Researcher: The target is a bacterial lipoate–protein ligase A: MEPPAWRLIDTGPLDGPRNMAVDEALLRHFGQGAAPVLRLYGWEPPAFSVGRFQKADEAIDRERCRRADIPVVRRITGGGLIYHGPELTYSLVCAPRHIAGARGVKESFRALTGFLFRFYGELGLAACWAADDAAGDARLGARTPLCFAGREESDIVIRGRKIGGNAQRRLRDAIFQHGSIPLADGVGEALPFFRSVPAGLREGTTDLAALGVAGGADRLRALLARSFSAAHGVALVPSELSPAERETADRLLRERYGNDDWNFGGENG

The starting binder is a nanobody, numbered sequentially along its chain: QVQLVESGGGLVQVGGSLRLSCVVSGSIFSLYTVGWYRQAPGKRREMVADITSLGKTHYAGSVKGRFTISRDNAKKTSYLQMNNVKPEDTGVYYCRLLSPGSYWGQGTQVTVSS

Here is the predicted structure of the unmutated complex.
Amino acid sequence: MEPPAWRLIDTGPLDGPRNMAVDEALLRHFGQGAAPVLRLYGWEPPAFSVGRFQKADEAIDRERCRRADIPVVRRITGGGLIYHGPELTYSLVCAPRHIAGARGVKESFRALTGFLFRFYGELGLAACWAADDAAGDARLGARTPLCFAGREESDIVIRGRKIGGNAQRRLRDAIFQHGSIPLADGVGEALPFFRSVPAGLREGTTDLAALGVAGGADRLRALLARSFSAAHGVALVPSELSPAERETADRLLRERYGNDDWNFGGENG
Amino acid sequence: QVQLVESGGGLVQVGGSLRLSCVVSGSIFSLYTVGWYRQAPGKRREMVADITSLGKTHYAGSVKGRFTISRDNAKKTSYLQMNNVKPEDTGVYYCRLLSPGSYWGQGTQVTVSS
């Protein structure tokens, strides 16, 4: 029996507003009979992304970002502020039927994240969920359940430190998920732009270089794709955005992601 | 329900050899890295070795050259061959499947005596 096929779209690095426009375009064009998509990308120039419902001006200093030409873009997923420096980024769009055993919200997120655990494992890294790591001994002062608990469930930890971030948005007939895998340290570059730096942020995060993983982004991207195929039992078919997807992405860039009303105002802007 | 069961622990003389096994229930075994960890009395649990689903191995410096990790995906089993054991190798040995489910075994005791 041949494995089910997913489109593999490698757009390479794009700027933040265009990255988010492409992701939403792929989601908007996903319908009945559509093949599911895995997209691989990166960010050039580096940028911040803010969560769908996050109050951006409370997290980040807009004027400092503007003066330094650091773009800020709002995602369609929840969560908090992420700085996108040197990283390998993925997004996916599928229906629940495309994931074995992914019937509930929590199960679909964990099922779709299995490829990251395989990916990190192939690099010699022992990943776990932040919730499971905190049960060990990393849970010192991180007992702010409302702000922290939901984000902690989506966090992957290696050697007691968070690596990247992952977020999912579930619609009735579609699941959208994206995440970042930082290749190198970007936290120091990001610190001047925070309104208030969370205590222990630097000590609480890591990246592949800090974990001893050397090698070019191309090799890591190929490993990530192979890990996706293996962990999920699917074939990845190299593909590109359709003309309709490109047109929608261009419109979303012009009307949403290129505008401070959305990026800083969100649903109310 | 994934379960990991270690076996093969026991008493071994300094310089001797011992082979540990970890049997994993479920086909999920072949998809993920399996690792061996150990914990000596009063010390932190530490990584000893792991082996990826594609067969790549990694070892802690203290055991490199003396221990060999392997896996048999058909039998859903990982092995840790411990050669030239030292008193410092004494501890409880755990296997772990590096999957989203965070599965650990119950442990098997290894005691190195002179």

How does it sit?

Modeller: Every complex here is a computed model, and every binding outcome is a prediction rather than a measurement. The binder covers a helical stretch of the target and the loop that follows. CDR1 lies against target F117, R118 and G121, while CDR2 hydrogen bonds to E122 and rests on G124. CDR3 reaches from target G114 and F117 across A126, A127 and W129 to D132.

Researcher: What happens with L31->I and S102->N together?

Modeller: Binder L31 in CDR1 hydrogen bonds through its backbone to target R118, and S102 in CDR3 hydrogen bonds to target D132. The variant is expected to be a much weaker binder. It has no reliable placement on the target, and the pairing leaves open which edit is responsible.

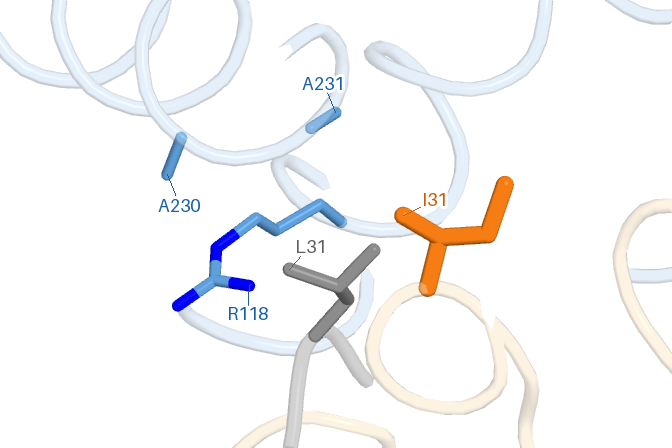
L31->I near target R118, A230 and A231, with the old side chain gray, the new one orange and target residues blue. Here and below, any dashes link polar atoms that lie close in one sampled model; a bond that most other predictions lack is treated as absent in the text.

Researcher: And Y32->D with P100->L?

Modeller: Binder Y32 lies against target F117 and R118. P100 rests on target G114 and F117, and its backbone hydrogen bonds to W129. The predicted effect is strongly negative, with no dependable binding position. Losing both rings around F117 may strip away a nonpolar anchor, though the edits cannot be separated.

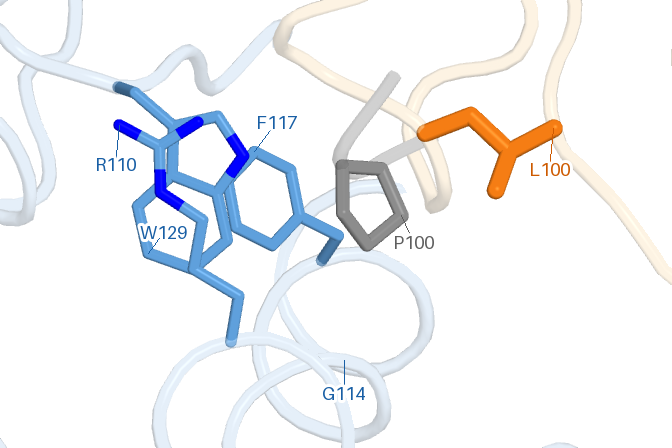
P100->L near target R110, G114, F117 and W129.

Researcher: What about S102->N alone?

Modeller: This replaces the hydroxyl that bonds to target D132. The variant is predicted to bind far more weakly, again without a trustworthy pose. Asparagine can also donate hydrogen bonds, so its extra length or different geometry may be the difficulty.

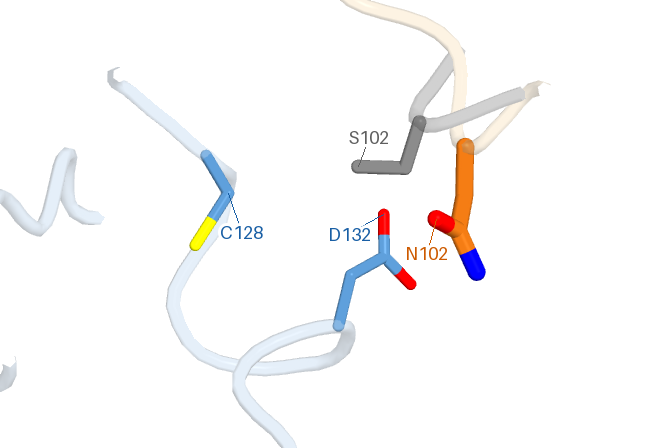
S102->N near target C128 and D132.

Researcher: And L31->I alone?

Modeller: The leucine's contact is its backbone bond to target R118. This variant is expected to be a stronger binder. I31 keeps that bond and also touches target A231, so its different branching probably fits the nearby surface better. The earlier pair's loss therefore points to S102->N. The best design so far now carries I31.

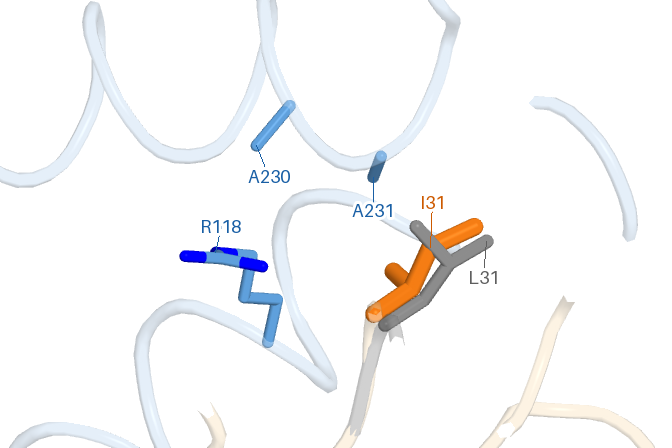
L31->I near target R118, A230 and A231.

Researcher: What does K56->R do to that design?

Modeller: Binder K56 in CDR2 makes no lasting contact with the target. Predicted binding is essentially unchanged. Arginine finds no steady partner either, which probably explains the indifference, and K56 stays.

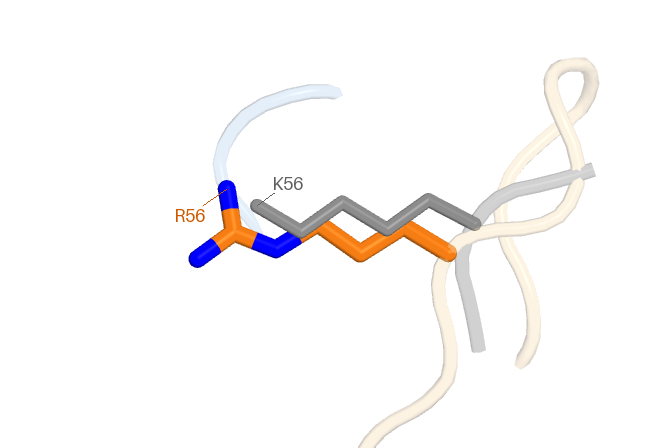
K56->R, with no target residue close enough to be drawn.

Researcher: How about T33->A with H58->Y?

Modeller: Binder T33 in CDR1 hydrogen bonds to the backbone of target G121, and H58 in CDR2 rests on target G124. The pair is predicted to bind more tightly. The binder shifts, bringing A33 against target A126 and Y58 against R159, while binder D50 forms a salt bridge with R159. Binder T52 settles on G124 and Y32 loses a contact with G114. I31 gives up its backbone bond and A231 contact to lie against R118.

A small residue at 33 may let the binder approach the loop, and an aromatic face suits arginine's flat charged group. Neither edit can take sole credit, and both join the best design so far.

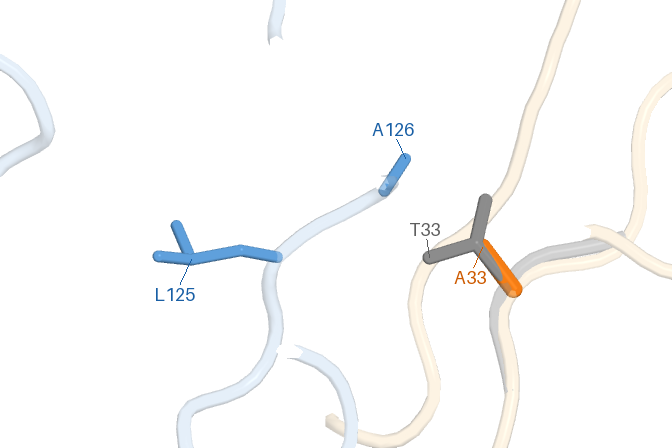
T33->A near target L125 and A126, with the old binder laid onto the new pose.

Researcher: What if the next edit is Y58->K?

Modeller: That removes the ring lying on target R159. The predicted effect is strongly negative. K58 hydrogen bonds to the backbone of target G124, but its positive charge sits close to R159. The binder moves, losing the D50 salt bridge and the contact between A33 and target A126. Charge repulsion and the missing ring are likely causes.

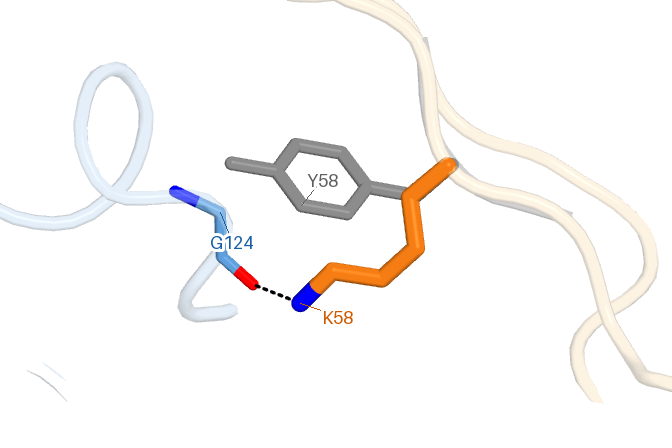
Y58->K near target G124, with the old binder laid onto the new pose.

Researcher: And Y58->K together with L98->I?

Modeller: Binder Y58 rests on target R159, and L98 in CDR3 on target A126. This too is expected to be a much weaker binder. I98 still touches A126, but K58 again sits near R159, the pose shifts and the salt bridge disappears. Lysine alone does much the same, so this says little about isoleucine.

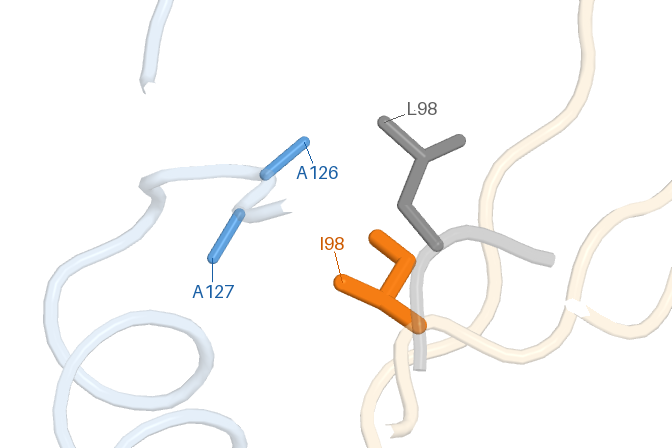
L98->I near target A126 and A127.

Researcher: How does P100->F fare?

Modeller: The proline sits on target G114 and F117, with its backbone bonded to W129. The variant is predicted to bind more weakly. F100 keeps all of that and adds packing against target R110, A111 and W129, so the contacts do not explain the loss. Proline's restraint on the shape of CDR3 may matter more than extra surface.

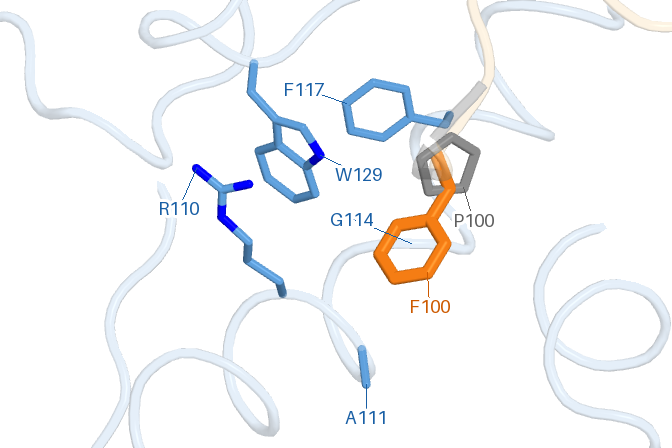
P100->F near target R110, A111, G114, F117 and W129.

Researcher: What about Y32->K with S99->F?

Modeller: In the best design so far, binder Y32 lies against target F117 and R118, while S99 only grazes F117. A much weaker binder is expected, and no convincing pose emerges. Lysine might be repelled by R118, or phenylalanine might crowd F117, but the pair cannot distinguish these.

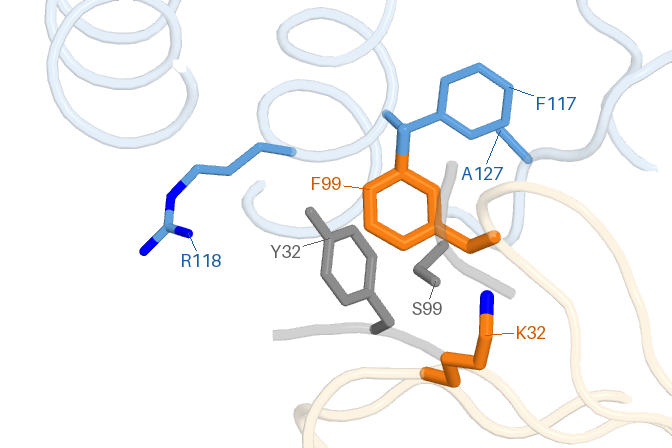
Y32->K and S99->F near target F117, R118 and A127.

Researcher: And L54->P with Y58->W?

Modeller: Binder L54 in CDR2 rests on target G124, and Y58 on R159. The predicted effect is strongly negative. Both new residues keep those partners, and binder R96 gains packing on target D132, but binder S53 loses its hydrogen bond to the backbone of G121. Proline could distort the turn next to S53, or tryptophan could be too bulky.

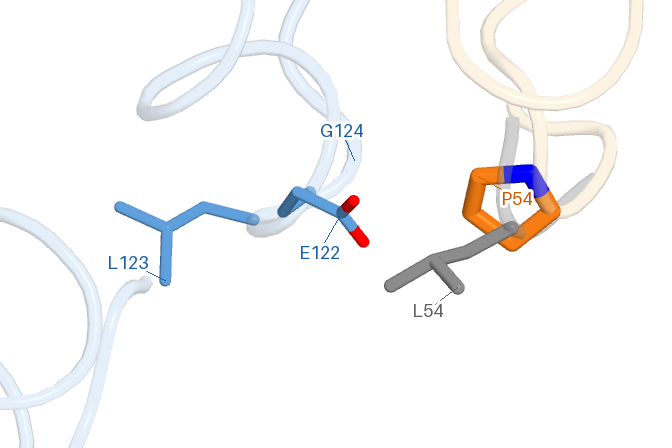
L54->P near target E122, L123 and G124.

Researcher: What comes of Y58->H with P100->S?

Modeller: These replace the tyrosine on target R159 and the proline on G114 and F117. The variant is predicted to bind far more weakly. H58 returns to target G124, while S100 touches F117 and W129 and keeps the backbone bond. The pose shifts, breaking the D50 salt bridge and parting Y32 from target F117 and A33 from A126. This fits a role for tyrosine in holding the binder by R159, though a looser CDR3 could contribute.

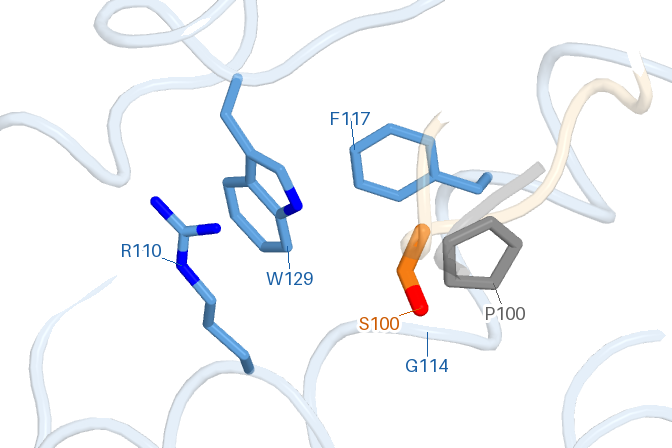
P100->S near target R110, G114, F117 and W129.

Researcher: What about L98->F?

Modeller: Binder L98 touches target A126. This variant is expected to be a much stronger binder. F98 spreads across target A126, A127 and C128, and I31 gains contact with E122, although binder R96 loses a salt bridge with D132. A flat ring probably covers this run of small residues better than leucine does. F98 enters the best design so far.

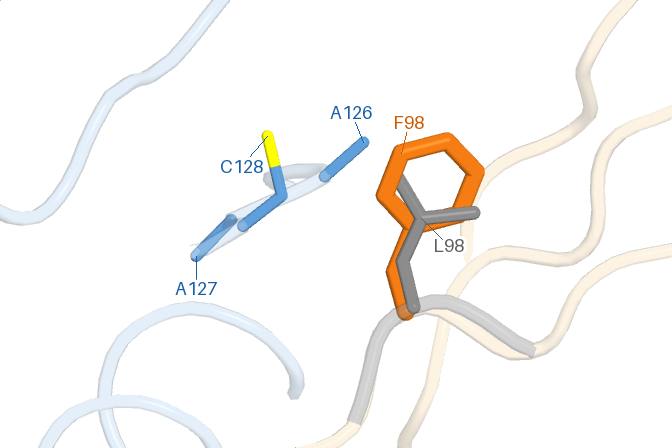
L98->F near target A126, A127 and C128.

Researcher: And I28->V with F98->W?

Modeller: Binder I28 in CDR1 only brushes target R118, while F98 covers A126 through C128. The predicted effect is strongly negative. V28 remains marginal, and W98 keeps A126 and C128 but loses A127. Binder S102 gains packing on target D132, yet P100 loses its backbone bond to W129. The larger ring may push CDR3 out of place, although a contribution from V28 cannot be excluded.

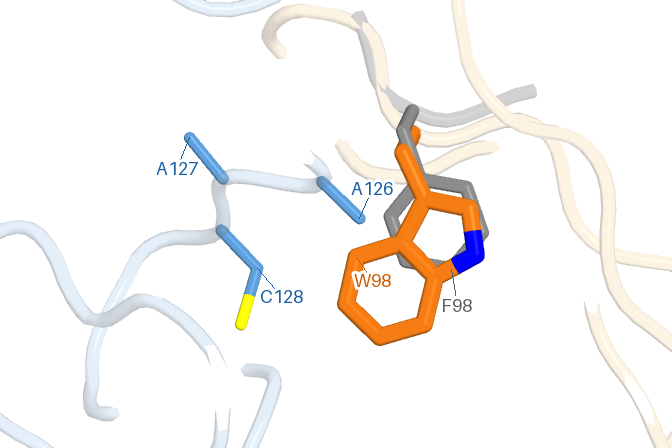
F98->W near target A126, A127 and C128.

Researcher: Which design is best overall?

Modeller: The one carrying L31->I, T33->A, H58->Y and L98->F: QVQLVESGGGLVQVGGSLRLSCVVSGSIFSIYAVGWYRQAPGKRREMVADITSLGKTYYAGSVKGRFTISRDNAKKTSYLQMNNVKPEDTGVYYCRLFSPGSYWGQGTQVTVSS

It is predicted to bind far more tightly than the starting design, with a confidently modelled interface.

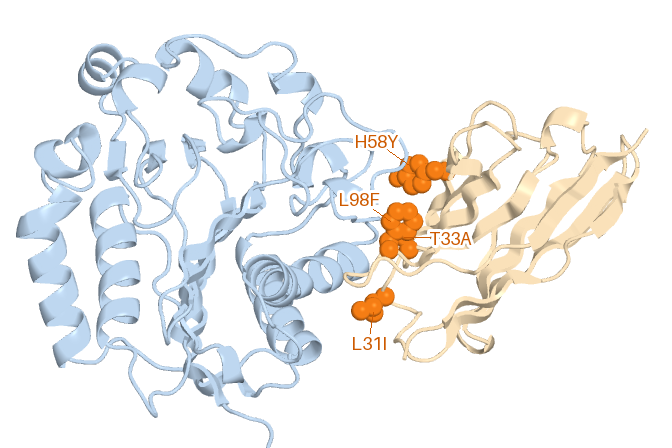
The whole final complex, with the target pale blue, the binder pale orange and side chains that differ from the start as orange spheres.

Researcher: So what does this target want from a binder?

Modeller: The predictions favor close nonpolar cover of the target's A126 to C128 loop, with phenylalanine at binder position 98 and a small alanine at 33. At target R159 they favor tyrosine at 58 alongside an acidic D50, though A33 and Y58 earn their place as a pair. Along the helix they favor isoleucine at 31 against R118 and E122, and keeping Y32 and a rigid P100 on F117. Hydrogen bonds complete the fit, from the short S102 to target D132, from S53 to the G121 backbone and from the P100 backbone to W129.

They argue against a positive charge at 58, asparagine at 102 and phenylalanine at 100. Charged residues at 32, proline at 54 and tryptophan at 58 or 98 also look unfavorable, although those appear only in paired edits. Extra bulk seems to help only where it fits without disturbing the loops that hold the binder in place.